Designing a minibinder against an Actinomycetes DUF559 domain-containing protein

Target sequence: MESRLRMLIVLAGLPEPRVNFIVRDVDGEVLMRFDLSYPELKLLVEYDGRQHATDSAQWGRDIARREQLDDWGWRLMVVRSADIYARPDLTLERVLQLLRERGARHLPGKLRAEWQQHFPVRSAA

Starting binder sequence: MSERIRRRVRRILRLGRRERIREMLRLFQEIAIARYEQAKREGTAGMLDELELNLGFAGRELRKELPPEDRAEFMRLVERYIERFMRRLRRAQ

Folding the sequences together gives this model.
Amino acid sequence: MESRLRMLIVLAGLPEPRVNFIVRDVDGEVLMRFDLSYPELKLLVEYDGRQHATDSAQWGRDIARREQLDDWGWRLMVVRSADIYARPDLTLERVLQLLRERGARHLPGKLRAEWQQHFPVRSAA
Amino acid sequence: MSERIRRRVRRILRLGRRERIREMLRLFQEIAIARYEQAKREGTAGMLDELELNLGFAGRELRKELPPEDRAEFMRLVERYIERFMRRLRRAQ
């Protein structure tokens, strides 16, 4: 799914993100994994494959770690599968907005339409 | 945090303030070297932005263990060390 998010961004004409950004604890164990990032902009994009939030202890740990990123000046965008397959247009607008907020250069005036062939916007049936 | 590191932190916290800050910084320095050695083993030693962020997190984790009055000085020392450590690595690349 993260490969599809990368492709959505690239096909829309937005800057290509870096892949595989890993946060580790003091023991060197993986704490968080961000498949996509723009380190020069201190912007991280996390794909969260979970369809529901049933583990409150994990959420608490995740929130604490995310607060640490914010304290260090990093912005985190969380993307779920529905954001990609049901609402790719809205997801792209959020990425564009964040890139602008973080000072990205060379952004397109409008998104390229190529992504639409591979990421149709789904309507409620 | 592993029990090994937790035990060391407990020993450090029993020291007087000056020694406590110094020994916590020494622990941080050991962690920084270990993270770089880990990156080399995993083939990611060239991802220096990732290493730098992770060193910052490690420093902040250790900061939380210190009494509030020590935290600002400890973080200044950590940030200076990270800057020198990363500069050395970037020059070697």

All structures and binding effects described here are predicted by computation, and none is measured in a laboratory.

1. What does F57Q + K64E, in the binder's third helix, do to the starting design? Result: The variant ranks worse. In the parent sequence, Phe57 rests against target Val23, Gln68 and Leu69, while Lys64 only grazes Gln68. The variant cannot be placed reliably on the target. Putting polar glutamine against a largely hydrophobic patch is a plausible cause, though the charge reversal at 64 may contribute.

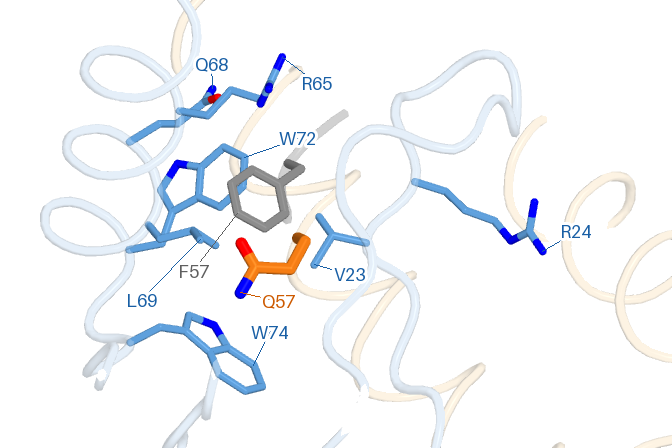
F57Q is shown near target Val23, Gln68 and Leu69, with the old side chain gray, the new one orange and target residues blue. Here and below, any dashes link polar atoms that lie close in one sampled model; the text follows the consensus of the predictions, so the two can differ.

2. How does R35Y + L53M + R60V compare with the starting design? Result: It is a far poorer predicted binder. Arg35, in the binder's second helix, hydrogen-bonds to the backbone of target Val26. In the third helix, Leu53 touches target Phe21 and Trp74, and Arg60 lies against Trp72. With all three replaced, the binding mode is uncertain, and no single substitution can be blamed.

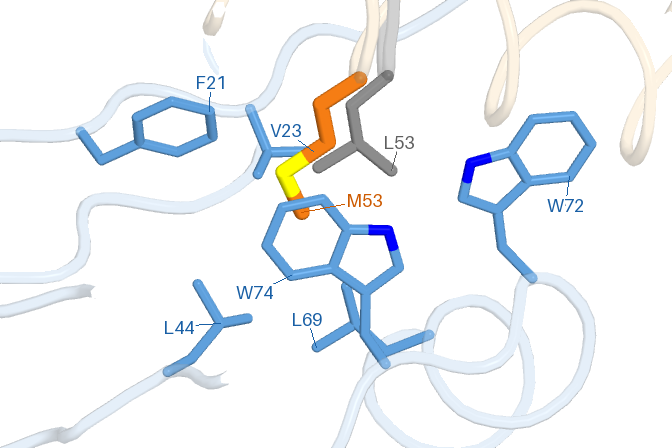
L53M is shown with target Phe21, Val23, Trp72 and Trp74.

3. What follows from I5T, in the binder's first helix? Result: The variant ranks better and becomes the parent sequence. Ile5 makes a nonpolar contact with target Val26, whereas Thr5 hydrogen-bonds to the neighboring Asp27. A small hydroxyl side chain appears to suit this acidic loop residue, which binder Ser2 also engages.

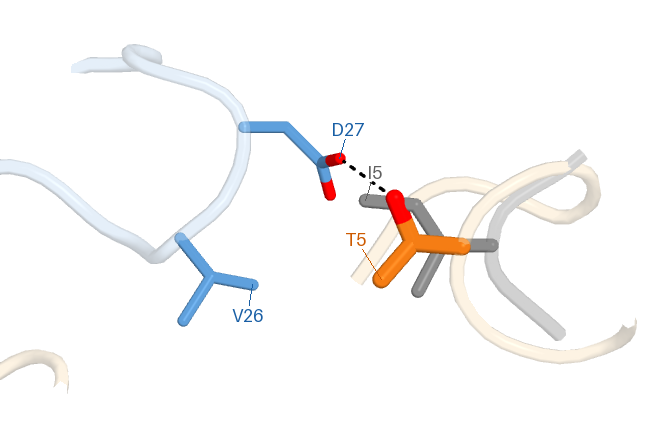
I5T is shown beside target Val26 and Asp27.

4. With Thr5 in place, how does Q38H + E50L fare? Result: The predicted loss is large. Binder Gln38, in the second helix, lies along target Arg24 and hydrogen-bonds to the Gly28 backbone. Glu50, early in the third helix, touches target Phe21 and forms a salt bridge with Arg18. Leucine cannot pair with a charge, and histidine may not reproduce glutamine's geometry, but the variant's pose is too uncertain to test either idea.

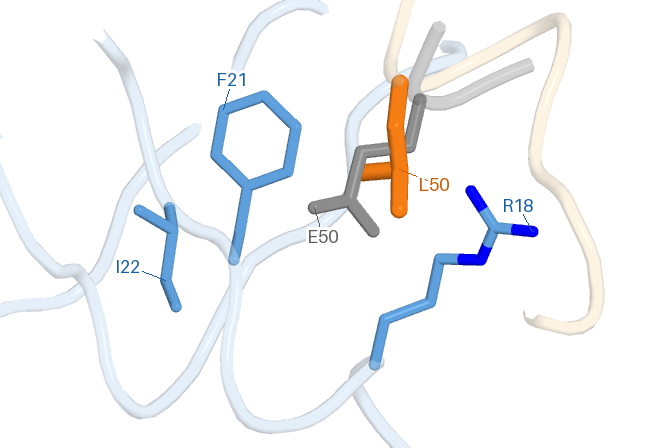
E50L is shown with target Arg18, Phe21 and Ile22.

5. What is the effect of S2K + I31Y + A58L? Result: It ranks far worse. In the parent sequence, Ser2 hydrogen-bonds to target Asp27, Ile31 contacts Val26, and Ala58 just brushes Val26. All three replacements are larger, so they may crowd this target loop, although no dependable structure emerges to show it.

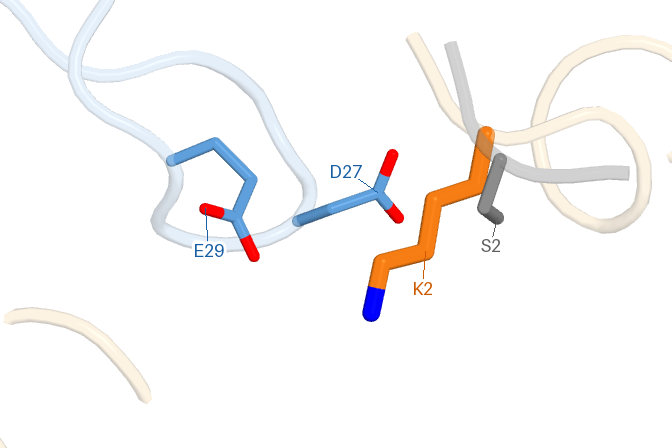
S2K is shown near target Asp27 and Glu29.

6. Is E42K + E61L a gain or a loss? Result: It is a predicted loss. Glu42, in the binder's second helix, forms a salt bridge with target Arg24, and Lys42 puts a like charge there instead. Leu61 touches target Asp25, Val26 and Trp72 but lacks Glu61's hydrogen bond to the Val26 backbone. Binder Gln38 also loses its contacts. The added nonpolar packing seems not to repay these polar losses.

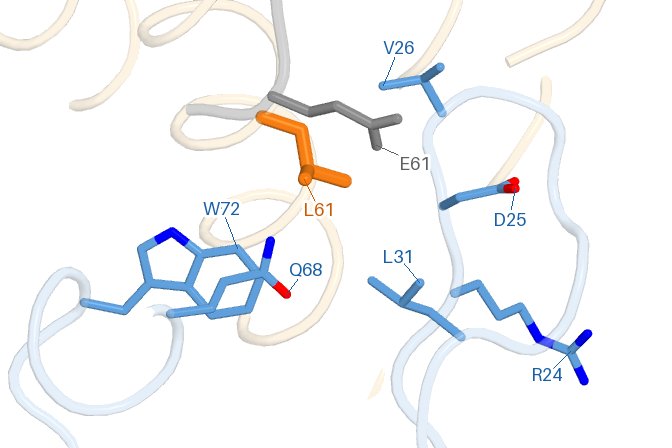
E61L is shown with target Asp25, Val26 and Trp72.

7. Where does Q38I + R60F rank? Result: It ranks worse than the parent sequence. Phe60 reaches target Gln68 as well as the Trp72 that Arg60 touches. Ile38, however, keeps no stable contact, giving up target Arg24 and the Gly28 hydrogen bond, and binder Glu42 loses its salt bridge. Disruption around Arg24 is the likelier cause, though the substitutions are not separated.

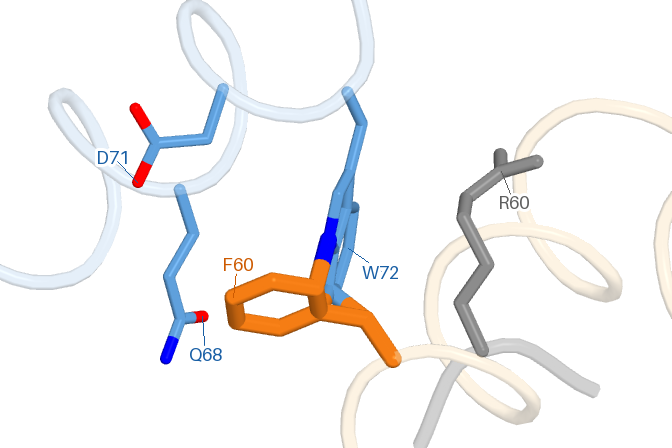
R60F is shown beside target Gln68 and Trp72.

8. What does R35Y do on its own? Result: The variant is a far poorer predicted binder. Arg35 hydrogen-bonds to the backbone of target Val26 and lies against Gly28, and with tyrosine there the complex has no well-defined arrangement. A rigid ring probably cannot match arginine's flexible reach to the backbone. This substitution could be enough to explain variant 2.

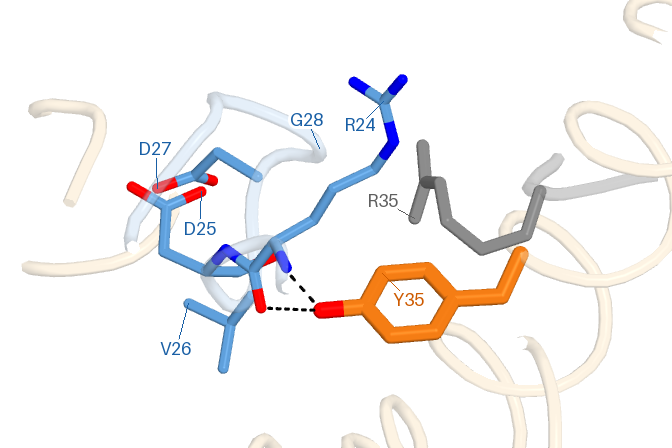
R35Y is shown against the target stretch from Arg24 to Gly28.

9. How does the second-helix pair I31M + Q38N perform? Result: It ranks worse. Met31 touches target Val26 just as Ile31 does, but Asn38, one methylene shorter than glutamine, makes no lasting contact. Binder Arg35 shifts its hydrogen bond from target Val26 to Asp25, and the Glu42 salt bridge disappears again. This suggests that length matters at 38 as well as polarity.

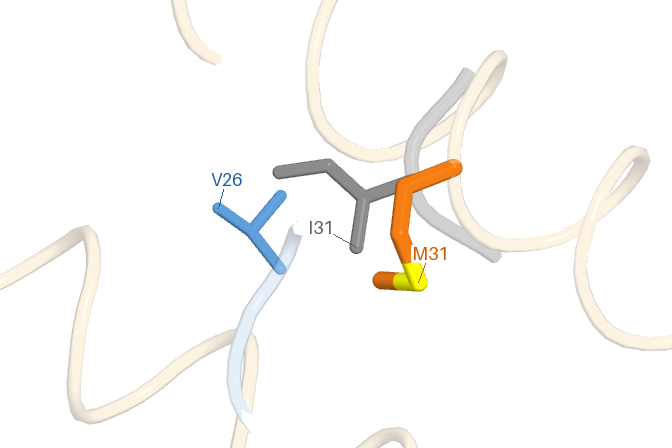
I31M is shown next to target Val26.

10. What happens with E42Y + F57P? Result: A large predicted loss follows. Tyrosine lacks the charge that pairs Glu42 with target Arg24. Proline removes the ring that, in this parent sequence, meets target Val23, Trp72 and Trp74, and it tends to distort the middle of a helix. Either could explain why the variant finds no reliable placement.

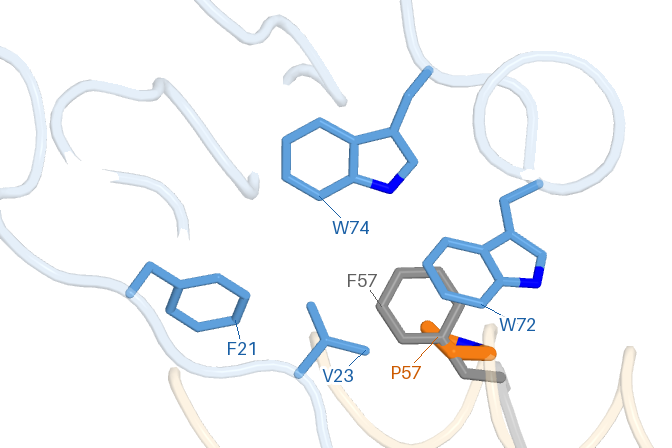
F57P is shown with target Val23, Trp72 and Trp74.

11. How does I31V + N54S compare? Result: It ranks far better and becomes the parent sequence. Val31 keeps the contact with target Val26. In the third helix, Asn54 hydrogen-bonds to the target backbone at Ile22 and Arg24; Ser54 keeps only the Arg24 bond but also nestles against that residue. Binder Asp49 gains target Phe21 and Pro39, and Leu53 gains Val23. Smaller side chains may let the binder settle closer to the target strand, though neither substitution earns the credit alone.

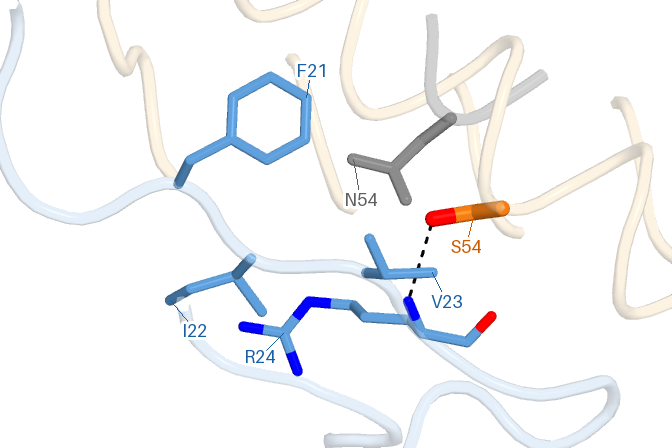
N54S is shown along the target strand from Phe21 to Arg24.

12. With Val31 and Ser54 carried forward, what does E50R do? Result: It is a poorer predicted binder. Glu50 now touches target Phe21 and Ile22 and hydrogen-bonds to the Ile22 backbone, while Arg50 keeps only Phe21. The loss may reflect giving up those contacts with nothing in return, or bringing positive charge near target Arg18.

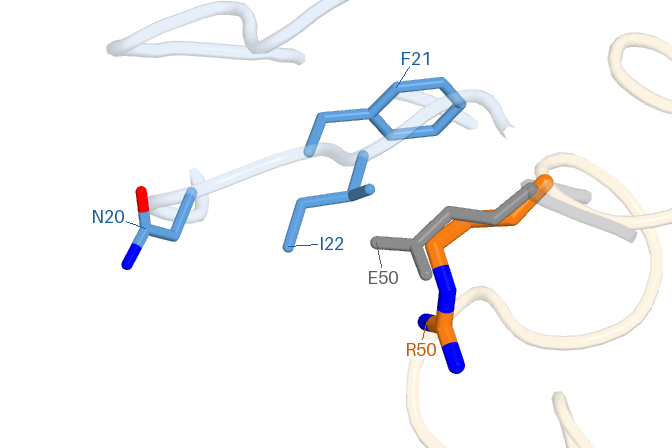
E50R is shown with target Asn20, Phe21 and Ile22.

13. What comes of E42H + E50F + S54T? Result: The variant ranks far worse. His42 drops the salt bridge with target Arg24, and Phe50 holds Phe21 but not Ile22. Thr54 only skims Phe21 and Ile22, without serine's bond to the Arg24 backbone. Arg24 thus loses two polar partners at once, a plausible source of the decline.

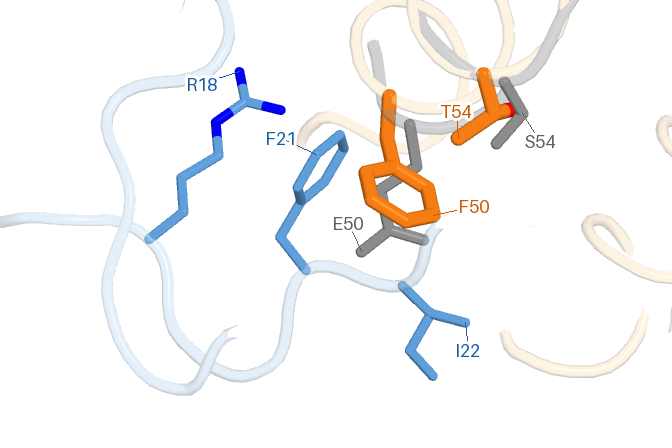
E50F and S54T are shown near target Arg18, Phe21 and Ile22, with the old binder laid onto the new pose.

14. How does E42K + F57L fare? Result: The predicted loss is large. Lys42 again sets a positive charge beside target Arg24. Phe57 by now sits among target Val23, Leu31, Met32, Arg65, Gln68, Leu69 and Trp72, of which Leu57 reaches only Leu31, Met32 and Gln68. Repulsion and an underfilled pocket probably both contribute.

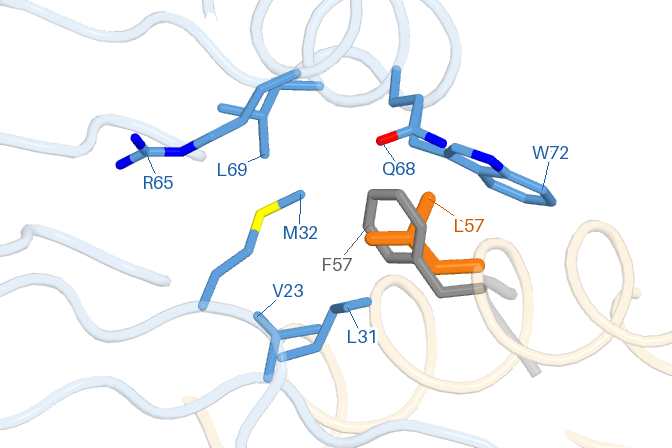
F57L is shown among target Val23, Leu31, Met32, Gln68, Leu69 and Trp72.

15. What does the third-helix combination E50P + G56L + F57Y bring? Result: It is a better predicted binder and becomes the parent sequence. Tyr57 keeps phenylalanine's contacts and adds a hydrogen bond to the backbone of target Arg65. Leu56 leans on target Trp72, which Gly56 scarcely reaches. Pro50, in the helix's first turn where proline is usually tolerated, keeps Phe21 but loses Ile22, while binder Met47 gains target Arg18, Phe21 and Pro39. The Ile22 bond therefore looks dispensable when other contacts compensate, though each substitution's share is unknown.

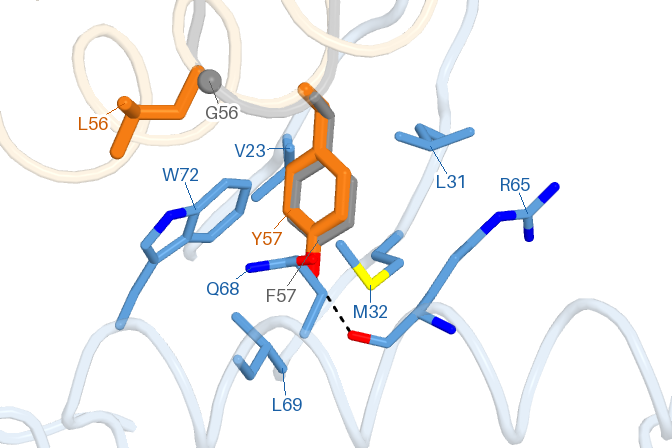
F57Y and G56L are shown with target residues including Arg65, Leu69 and Trp72.

16. Starting from that sequence, where does Y57I + R60M rank? Result: It ranks far worse. Ile57 retains only target Leu31 and Trp72 from tyrosine's pocket and cannot bond to Arg65. Met60 still touches target Gln68 and Trp72 but lacks Arg60's hydrogen bond to Gln68. As with leucine, an aliphatic side chain at 57 seems too small, though the change at 60 may add to the loss.

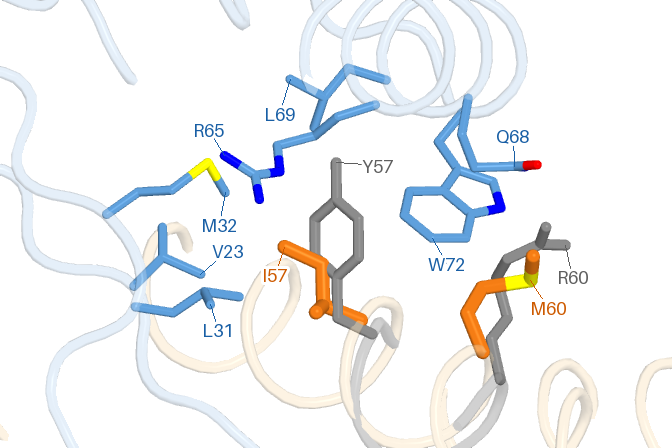
Y57I and R60M are shown with target Leu31, Arg65, Gln68 and Trp72.

17. What is the effect of L56I + A58M? Result: The variant is a far poorer predicted binder. Ile56 still meets target Trp72, and Met58 extends alanine's Val26 contact to Arg24 and Asp25. Yet binder Leu53 and Tyr57 both lose target Leu69, and Arg60 loses its bond to Gln68. Bulk at 58 or branching at 56 may tilt the helix away, but the contacts do not say which.

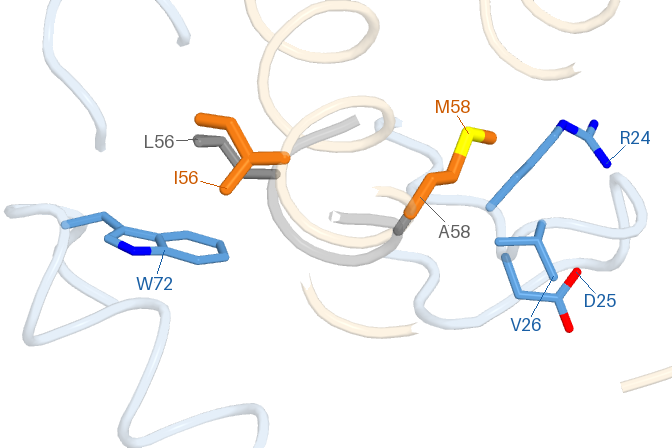
A58M and L56I are shown with target Arg24, Asp25, Val26 and Trp72.

The best design is variant 15, carrying I5T + I31V + E50P + N54S + G56L + F57Y. It ranks far better than the starting design, and its interface is predicted with confidence.

Final binder sequence: MSERTRRRVRRILRLGRRERIREMLRLFQEVAIARYEQAKREGTAGMLDPLELSLLYAGRELRKELPPEDRAEFMRLVERYIERFMRRLRRAQ

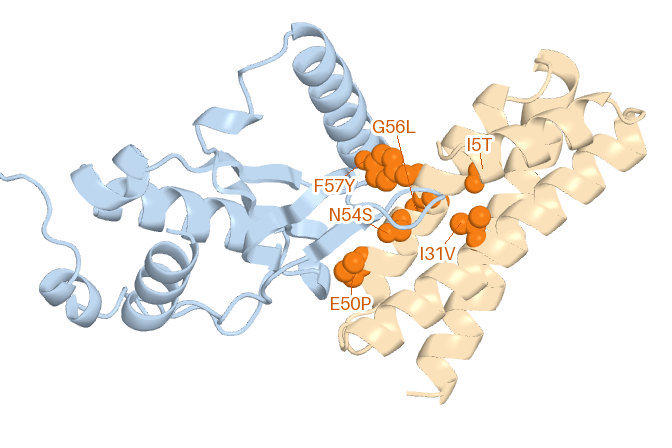
The final complex is shown with the target pale blue, the binder pale orange and the side chains that differ from the start as orange spheres.

Against this target, the predictions favor hydrophobic packing from the binder's third helix. Position 57 does best with an aromatic ring in the pocket around target Val23, Leu69 and Trp72, with tyrosine also bonding to the Arg65 backbone. Binder Leu53, Leu56 and Arg60 flank it, and Met47 and Pro50 cover target Phe21.

Along the target's Arg24 to Gly28 stretch, they favor polar partners of the right reach: Ser2 and Thr5 for Asp27, Arg35 and Gln38 for the loop backbone, and Glu42 and Ser54 for Arg24. Compact Val31 and Ala58 sit against target Val26.

The clearest things to avoid, each tested alone, are tyrosine at 35 and arginine at 50. Combined variants also argue against removing or reversing the charge at 42, replacing Gln38, losing the ring at 57, and adding bulk at 31 or 58.